# Side-chain substitutions in a minibinder against a phosphoesterase

The site on this phosphoesterase posed a mixed chemical problem. Its loops presented backbone groups and charged side chains among aromatic and proline rings, while the adjoining helices exposed aliphatic surface beside a lysine. A binder had to cover the nonpolar parts while compensating the polar groups for any water it displaced.

The target sequence was: MKLMIASDIHGSAYYCRKMLAAYEREQADRLLLLGDILYHGPRNDLPKEYNPKEVISLLNPMKQEILCVRGNCDTEVDQMVLEFPILADYCFLELNGCSIFASHGHHFNPQSLPMLKEGDILLNGHTHVPANRNMGTYTYMNPGSISIPKENSACGYMTYDGEFLWKDLDGNLLSI

The starting design, a helical minibinder of 64 residues, was: FTRAEVVAHLEVTVDAYFEIFEDDRDIERAVSIYLRHDMREFGIDAEQARTARAYAERRLEARR

Structure prediction before any mutation:
Amino acid sequence: MKLMIASDIHGSAYYCRKMLAAYEREQADRLLLLGDILYHGPRNDLPKEYNPKEVISLLNPMKQEILCVRGNCDTEVDQMVLEFPILADYCFLELNGCSIFASHGHHFNPQSLPMLKEGDILLNGHTHVPANRNMGTYTYMNPGSISIPKENSACGYMTYDGEFLWKDLDGNLLSI
Amino acid sequence: FTRAEVVAHLEVTVDAYFEIFEDDRDIERAVSIYLRHDMREFGIDAEQARTARAYAERRLEARR
Repeated sequence: MKLMIASDIHGSAYYCRKMLAAYEREQADRLLLLGDILYHGPRNDLPKEYNPKEVISLLNPMKQEILCVRGNCDTEVDQMVLEFPILADYCFLELNGCSIFASHGHHFNPQSLPMLKEGDILLNGHTHVPANRNMGTYTYMNPGSISIPKENSACGYMTYDGEFLWKDLDGNLLSI
Repeated sequence: FTRAEVVAHLEVTVDAYFEIFEDDRDIERAVSIYLRHDMREFGIDAEQARTARAYAERRLEARR
């Protein structure tokens, strides 16, 4: 199984289309969204082509392929219009013996850890900055933001197919 | 956050809400949804919320 991981779309139809083109190009089996799908949030400038209605129309047709966790910008109103569950506080994935605690990162993050076993991965979005950090007993990973990268990072995503890779929206490998 | 930032943010967000929910035209309810959410998640205090709400509702009414 090949997993694509993306986060923090914040209602950008432009970058959502690029993300879906990347999903098709990667031939991934599932898309994991780490939250903040539709609402831009008061801490962010508007992303390019902010259009939550179009983002809804892009994502709903592929609802069976999407796993999602709730970001701090995701609302019960957003759940009314997205046809896949978006409000889970976290999810836990077991892939080829790799254990992943996935959350948006506003509650569970390196400063407020969930219960992790040695070798587990803590996978967050929220910061809009890609990360791959050995924390000793666990590894911290972050795909960055599809649409609103911070700290001069790229708009990008991650893939997992036996190894974790970080890529920009054109599929170029990033050194993270 | 400044009042101007909160007001501008609410206008954009409520406009998107009305594009999604075409049969809903209740400005006060839409502003309340997002303002309560923003108070909880982003720490907009009650005084900021009160002043921003009044101004945002007036600006939205003037455009709709």

All structures and effects on binding described here were predicted by computation, not measured. Each trial modified the best design so far, called the reference, and was compared with it.

1. The H37→K variant was predicted to bind the target better than the starting design. In the binder's second helix, histidine had rested against target Y39 and T75 and hydrogen-bonded to the backbone of N72; lysine lay along target C73 and T75. Contacts at binder F1 and H9 also shifted, so the gain may not have been purely local. This variant became the reference.

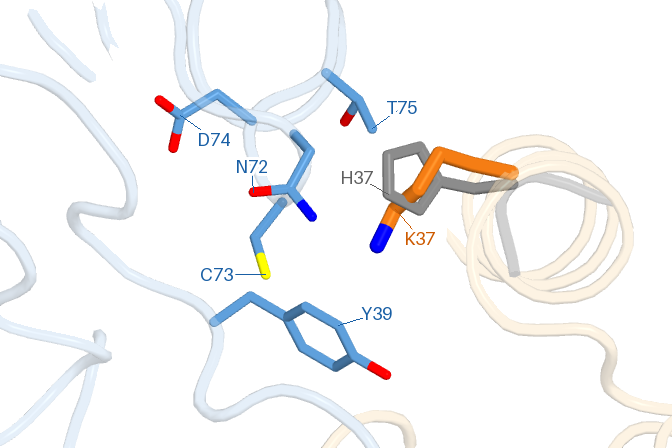
H37→K near target Y39, N72, C73 and T75, with the old side chain in gray, the new one in orange and target residues in blue. Each close-up shows one of several predicted models, with close polar atoms joined by dashes; the text follows the consensus of the predictions, so the two can differ.

2. Relative to the reference, H9→R made the modelled interaction neither stronger nor weaker. In the first helix, arginine kept histidine's contacts with target H40, P42 and N44, but exchanged a hydrogen bond to the P42 backbone for a salt bridge with target D45. The two may have roughly offset each other, and H9 was retained.

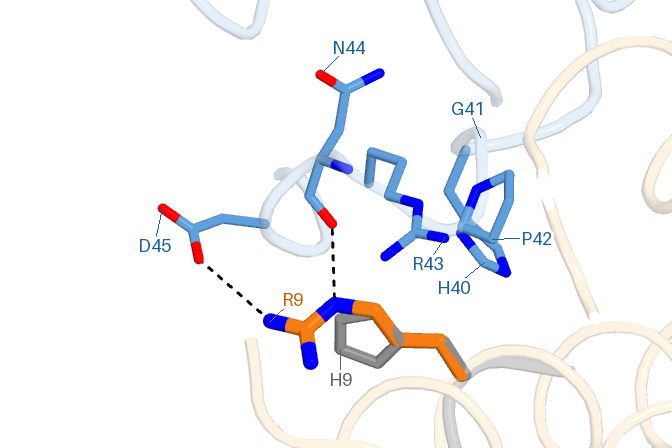
H9→R beside target H40, P42, N44 and D45.

3. K37→R amounted to a predicted upgrade in binding. Arginine preserved lysine's packing against target C73 and T75, reached Y39 and hydrogen-bonded to the C73 backbone. Its flat guanidinium group, able both to pack and to donate hydrogen bonds, plausibly suited this loop better than lysine's amine. R37 was carried forward.

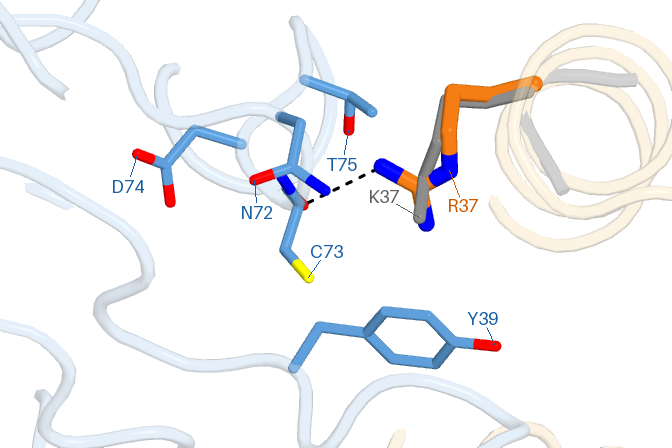
K37→R with target Y39, C73 and T75.

4. With A30→L on the binder, computed binding fell below the reference. This second-helix alanine touched target V77, and leucine extended to M80 as well. However, binder F21 lost its contact with target M80, and binder T13 its hydrogen bond to target H40, suggesting that the added bulk disturbed existing packing. Alanine stayed.

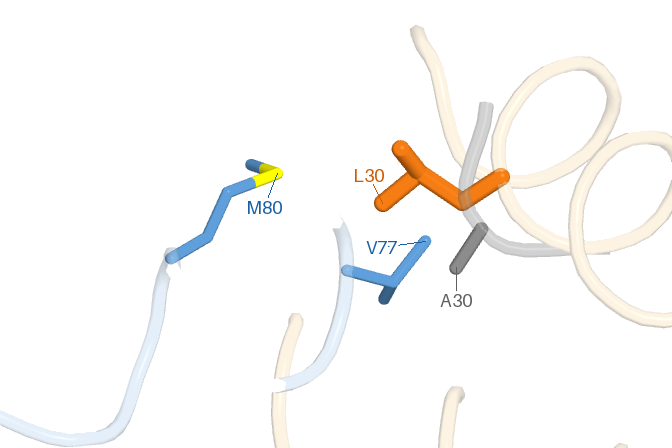
A30→L next to target V77 and M80.

5. After H9→R/D26→L/M39→R, the binder was expected to hold the target more loosely than the reference did. R9 again paired with target D45. In the second helix, position 26 only grazed target M80 and position 39 had no stable target contact, before or after. Since H9→R had been neutral earlier, the other substitutions were the likelier cause, although the contacts did not explain the loss. The set was discarded.

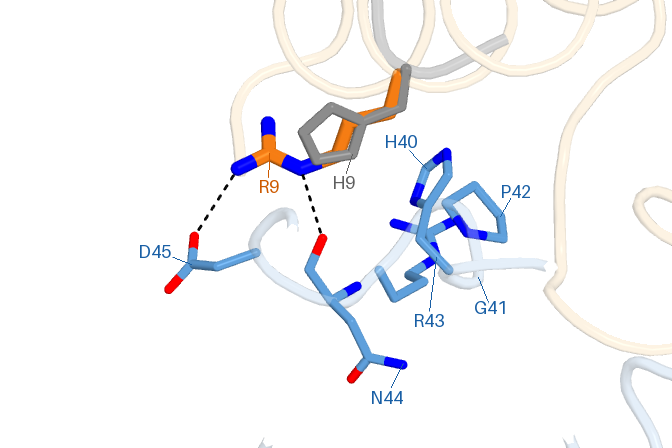
H9→R, one of this trial's substitutions, with target H40, P42, N44 and D45.

6. Relative to the reference, H9→L/F21→T/D38→L produced a far poorer predicted binder and was not kept. Binder H9 had hydrogen-bonded to the target loop around P42, the binder's loop residue F21 had covered target V77, M80 and V81, and second-helix D38 had hydrogen-bonded to target Y39. The variant could not be placed reliably on the target, so its contacts were unknown, and no single substitution could be blamed.

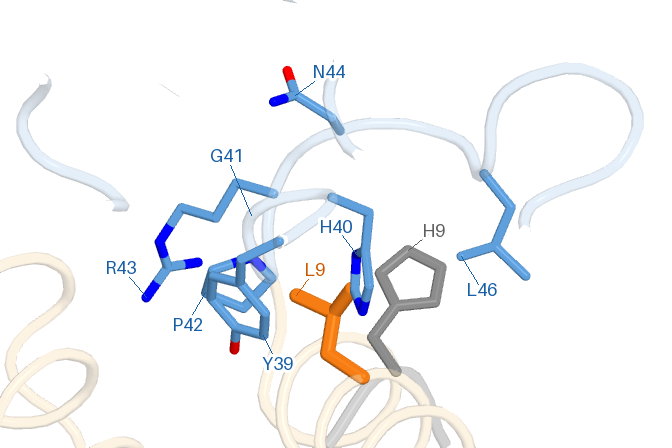
H9→L, with the variant laid onto the earlier design's pose, near target Y39, H40, P42 and N44.

7. The T51→A variant was predicted to bind about as well as the reference. Neither side chain at this third-helix position made lasting contact with the target, consistent with a site outside the interface. The reference was unchanged.

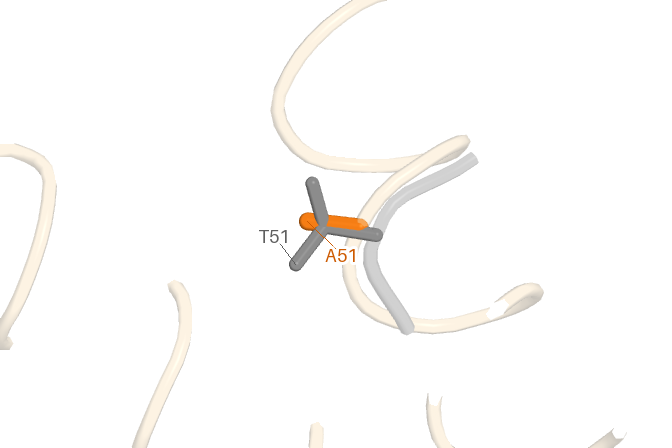
T51→A, with no target residue close enough to be drawn.

8. Y17→I left the computed strength of the interaction essentially unchanged. The first-helix tyrosine had leaned on target V77, whereas isoleucine found no steady partner. New contacts from binder L10, I33 and Y34 to target P42, E76 and T75, respectively, may have compensated. Tyrosine was retained.

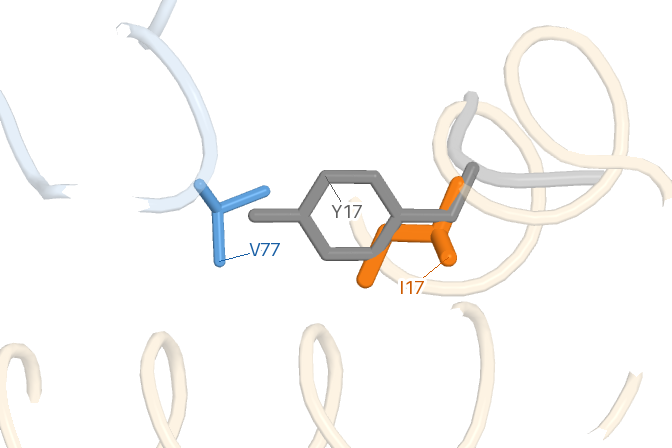
Y17→I beside target V77.

9. I20→E was a large downgrade to predicted binding. Both side chains lay against target K53 and I56 from the first helix, so what changed was the chemistry of the contact. Despite the nearby lysine, desolvating a carboxylate against aliphatic surface probably cost much more than charge attraction returned. Isoleucine stayed.

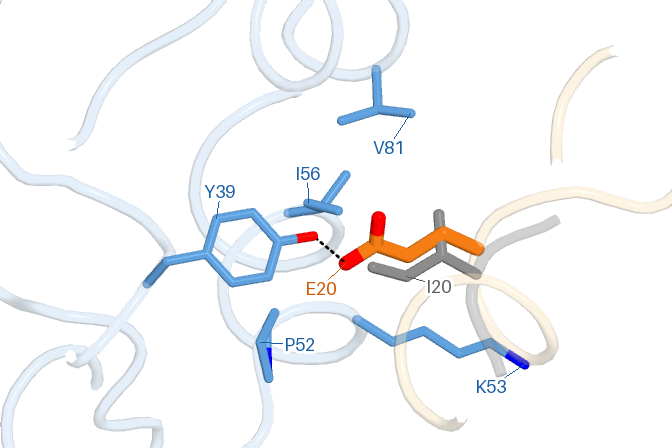
I20→E among target P52, K53, I56 and V81.

10. With F42→L, modelled binding went down. In the second helix, leucine preserved phenylalanine's packing against target P42 and C73 and its backbone hydrogen bond to R43, but no longer reached N72. First-helix contacts also rearranged, with binder H9 and T13 losing hydrogen bonds to target H40. The broader ring apparently seated the binder better, and it was kept.

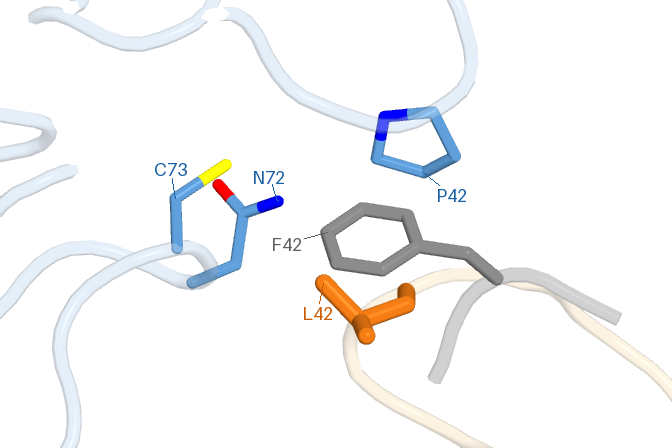
F42→L with target P42, N72 and C73.

11. After H9→W, the binder's predicted hold was looser than that of the reference. Tryptophan added packing against target D45 and L46 but gave up histidine's hydrogen bond to the P42 backbone. Arginine had lost the same bond without penalty, so a salt bridge may have compensated where extra bulk could not. The substitution was dropped.

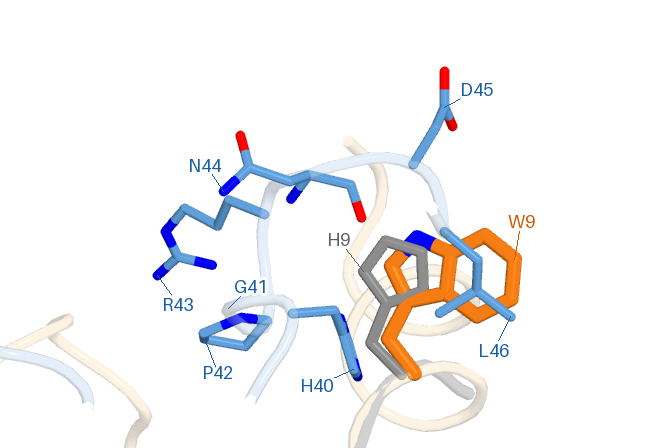
H9→W beside target H40, P42, D45 and L46.

12. E19→Q/A30→F/F42→E made the design a far poorer binder in the prediction. First-helix position 19 kept its backbone hydrogen bond to target K53, and position 30 still touched target V77. Glutamate at 42 lost the ring's packing against target N72 and C73, while binder R37 lost its contact with target Y39 and its hydrogen bond to C73. Earlier trials made both bulk at 30 and loss of the ring plausible causes, but their shares could not be separated. None was carried forward.

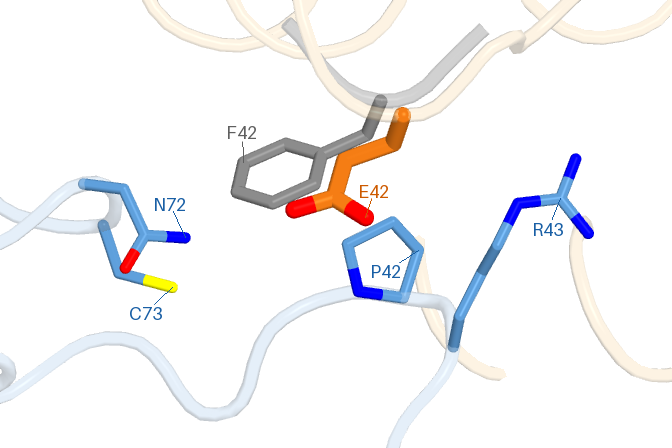
F42→E with target P42, R43, N72 and C73.

13. The R37→A variant was computed to bind about the same as the reference. Alanine gave up arginine's contacts with target Y39 and C73 and only brushed T75, while binder Y34 gained a hydrogen bond to target Y39. Arginine's contacts therefore seemed replaceable, despite its earlier advantage over lysine. R37 remained in the reference.

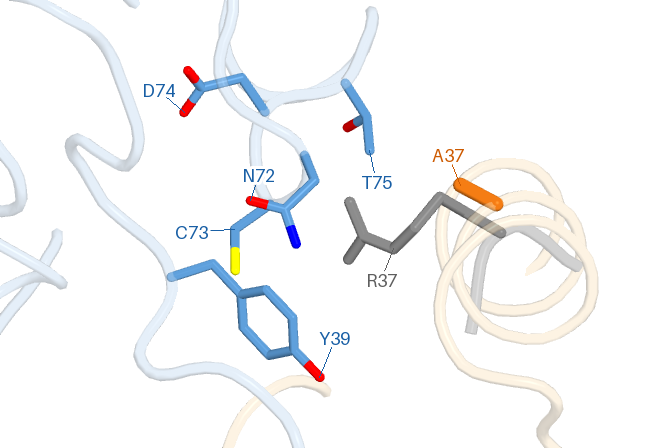
R37→A near target Y39, C73 and T75.

14. Relative to the reference, R37→E weakened the predicted interaction. Glutamate formed a salt bridge with target R70 and still touched T75, but lost Y39 and C73. Because alanine had shed those contacts harmlessly, the penalty more likely came from the carboxylate itself, perhaps through desolvation or proximity to target D74. It was not adopted.

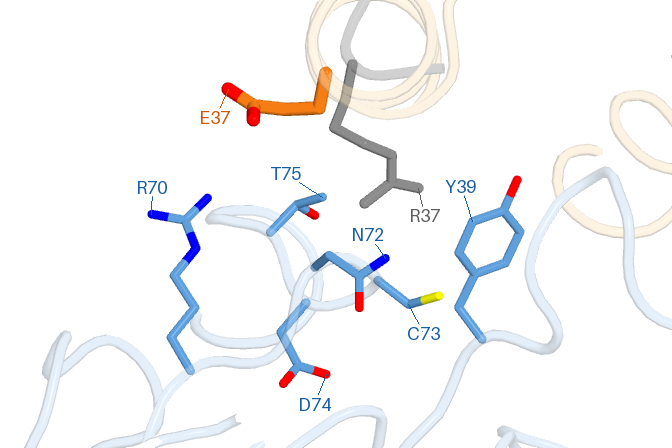
R37→E with target Y39, R70, D74 and T75.

15. L10→Y was a neutral substitution for modelled binding. This first-helix leucine had only skimmed target Y39 and P42, and tyrosine made no persistent contact. Binder F1 shifted from target N44 and D45 to P42, and binder H9 lost its hydrogen bond to target N44, with no evident net cost. Leucine stayed.

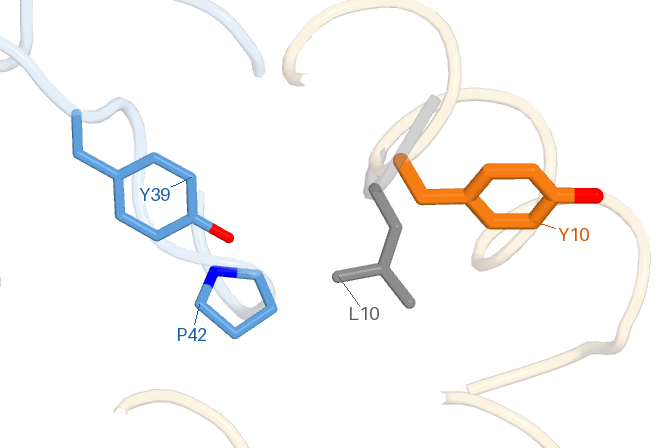
L10→Y near target Y39 and P42.

16. With H9→R, now tested alone in the design carrying R37, predicted binding stayed level. Arginine once more traded the hydrogen bond to the target P42 backbone for a salt bridge with D45, and here also lost its packing against target H40. The result agreed with trial 2, and the reference stood.

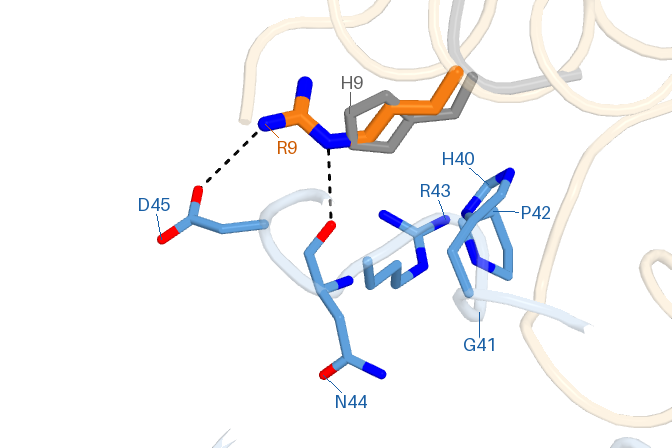
H9→R alongside the target loop from H40 to D45.

17. After F21→W, the binder was expected to grip the target less tightly. Phenylalanine in this binder loop had spanned target V77, M80 and V81, whereas tryptophan touched only M80 and V81. The larger ring presumably matched the shape of the patch less well, and F21 was kept.

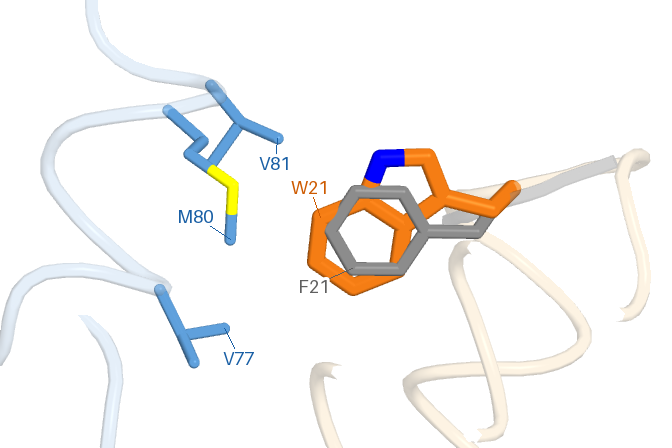
F21→W against target V77, M80 and V81.

18. Relative to the reference, H9→R/Y34→F/R37→H gave a better predicted binder. R9 formed its salt bridge with target D45, and F34 in the second helix packed against target Y39 as tyrosine had. H37 kept contact with target T75 but replaced arginine's contacts to Y39 and C73 with a hydrogen bond to the N72 backbone. Binder I20 and E41 gained contacts with target P52 and N72, respectively, while binder F1 left target D45. H9→R alone had been neutral, so the gain probably involved the other substitutions or the combination. All three were carried forward.

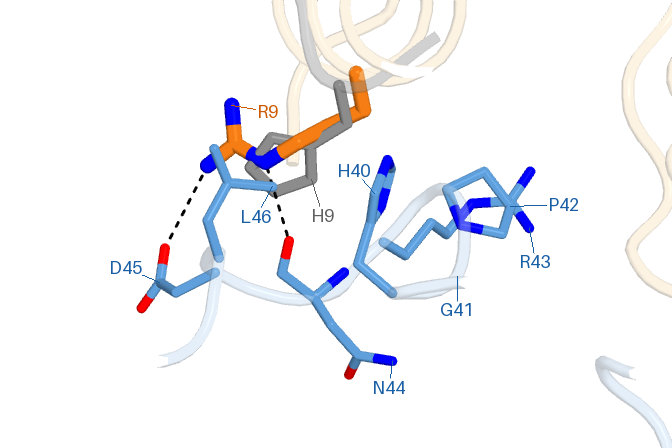
H9→R with target H40, P42, N44, D45 and L46.

The design from trial 18 was the best overall and was predicted to bind far better than the start. Because position 37 had returned to histidine, it differed from the start only by H9→R/Y34→F.

Its sequence was: FTRAEVVARLEVTVDAYFEIFEDDRDIERAVSIFLRHDMREFGIDAEQARTARAYAERRLEARR

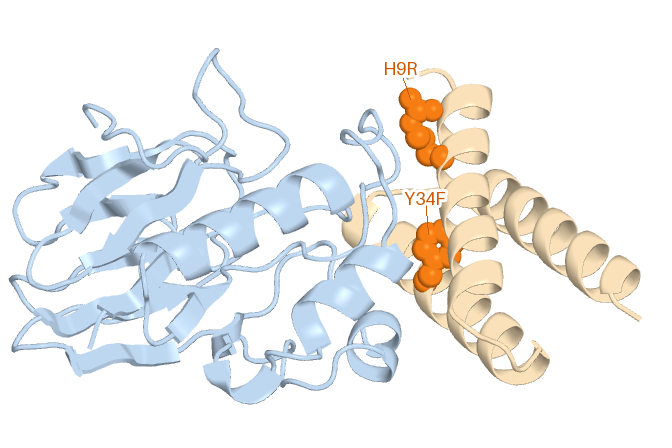
The whole final complex, with the target in pale blue, the binder in pale orange and the side chains that differ from the start as orange spheres.

Taken together, the predictions favored closely fitted nonpolar side chains against the target's helices: binder I20 on target P52, K53, I56 and V81, binder F21 across target V77, M80 and V81, and a small residue at binder position 30. Against the loops, they favored binder F42 over target P42, N72 and C73, and the pairing of binder R9 with F34, facing target D45 and Y39 respectively. Binder D38 also hydrogen-bonded to target Y39, but was never tested alone. Binder position 37 accommodated arginine, alanine or, in the final context, histidine, and positions 10, 17 and 51 tolerated the substitutions tried. The predictions disfavored glutamate at binder position 20 above all among single substitutions, and also glutamate at 37, tryptophan at 9 or 21, added bulk at 30 and loss of the ring at 42.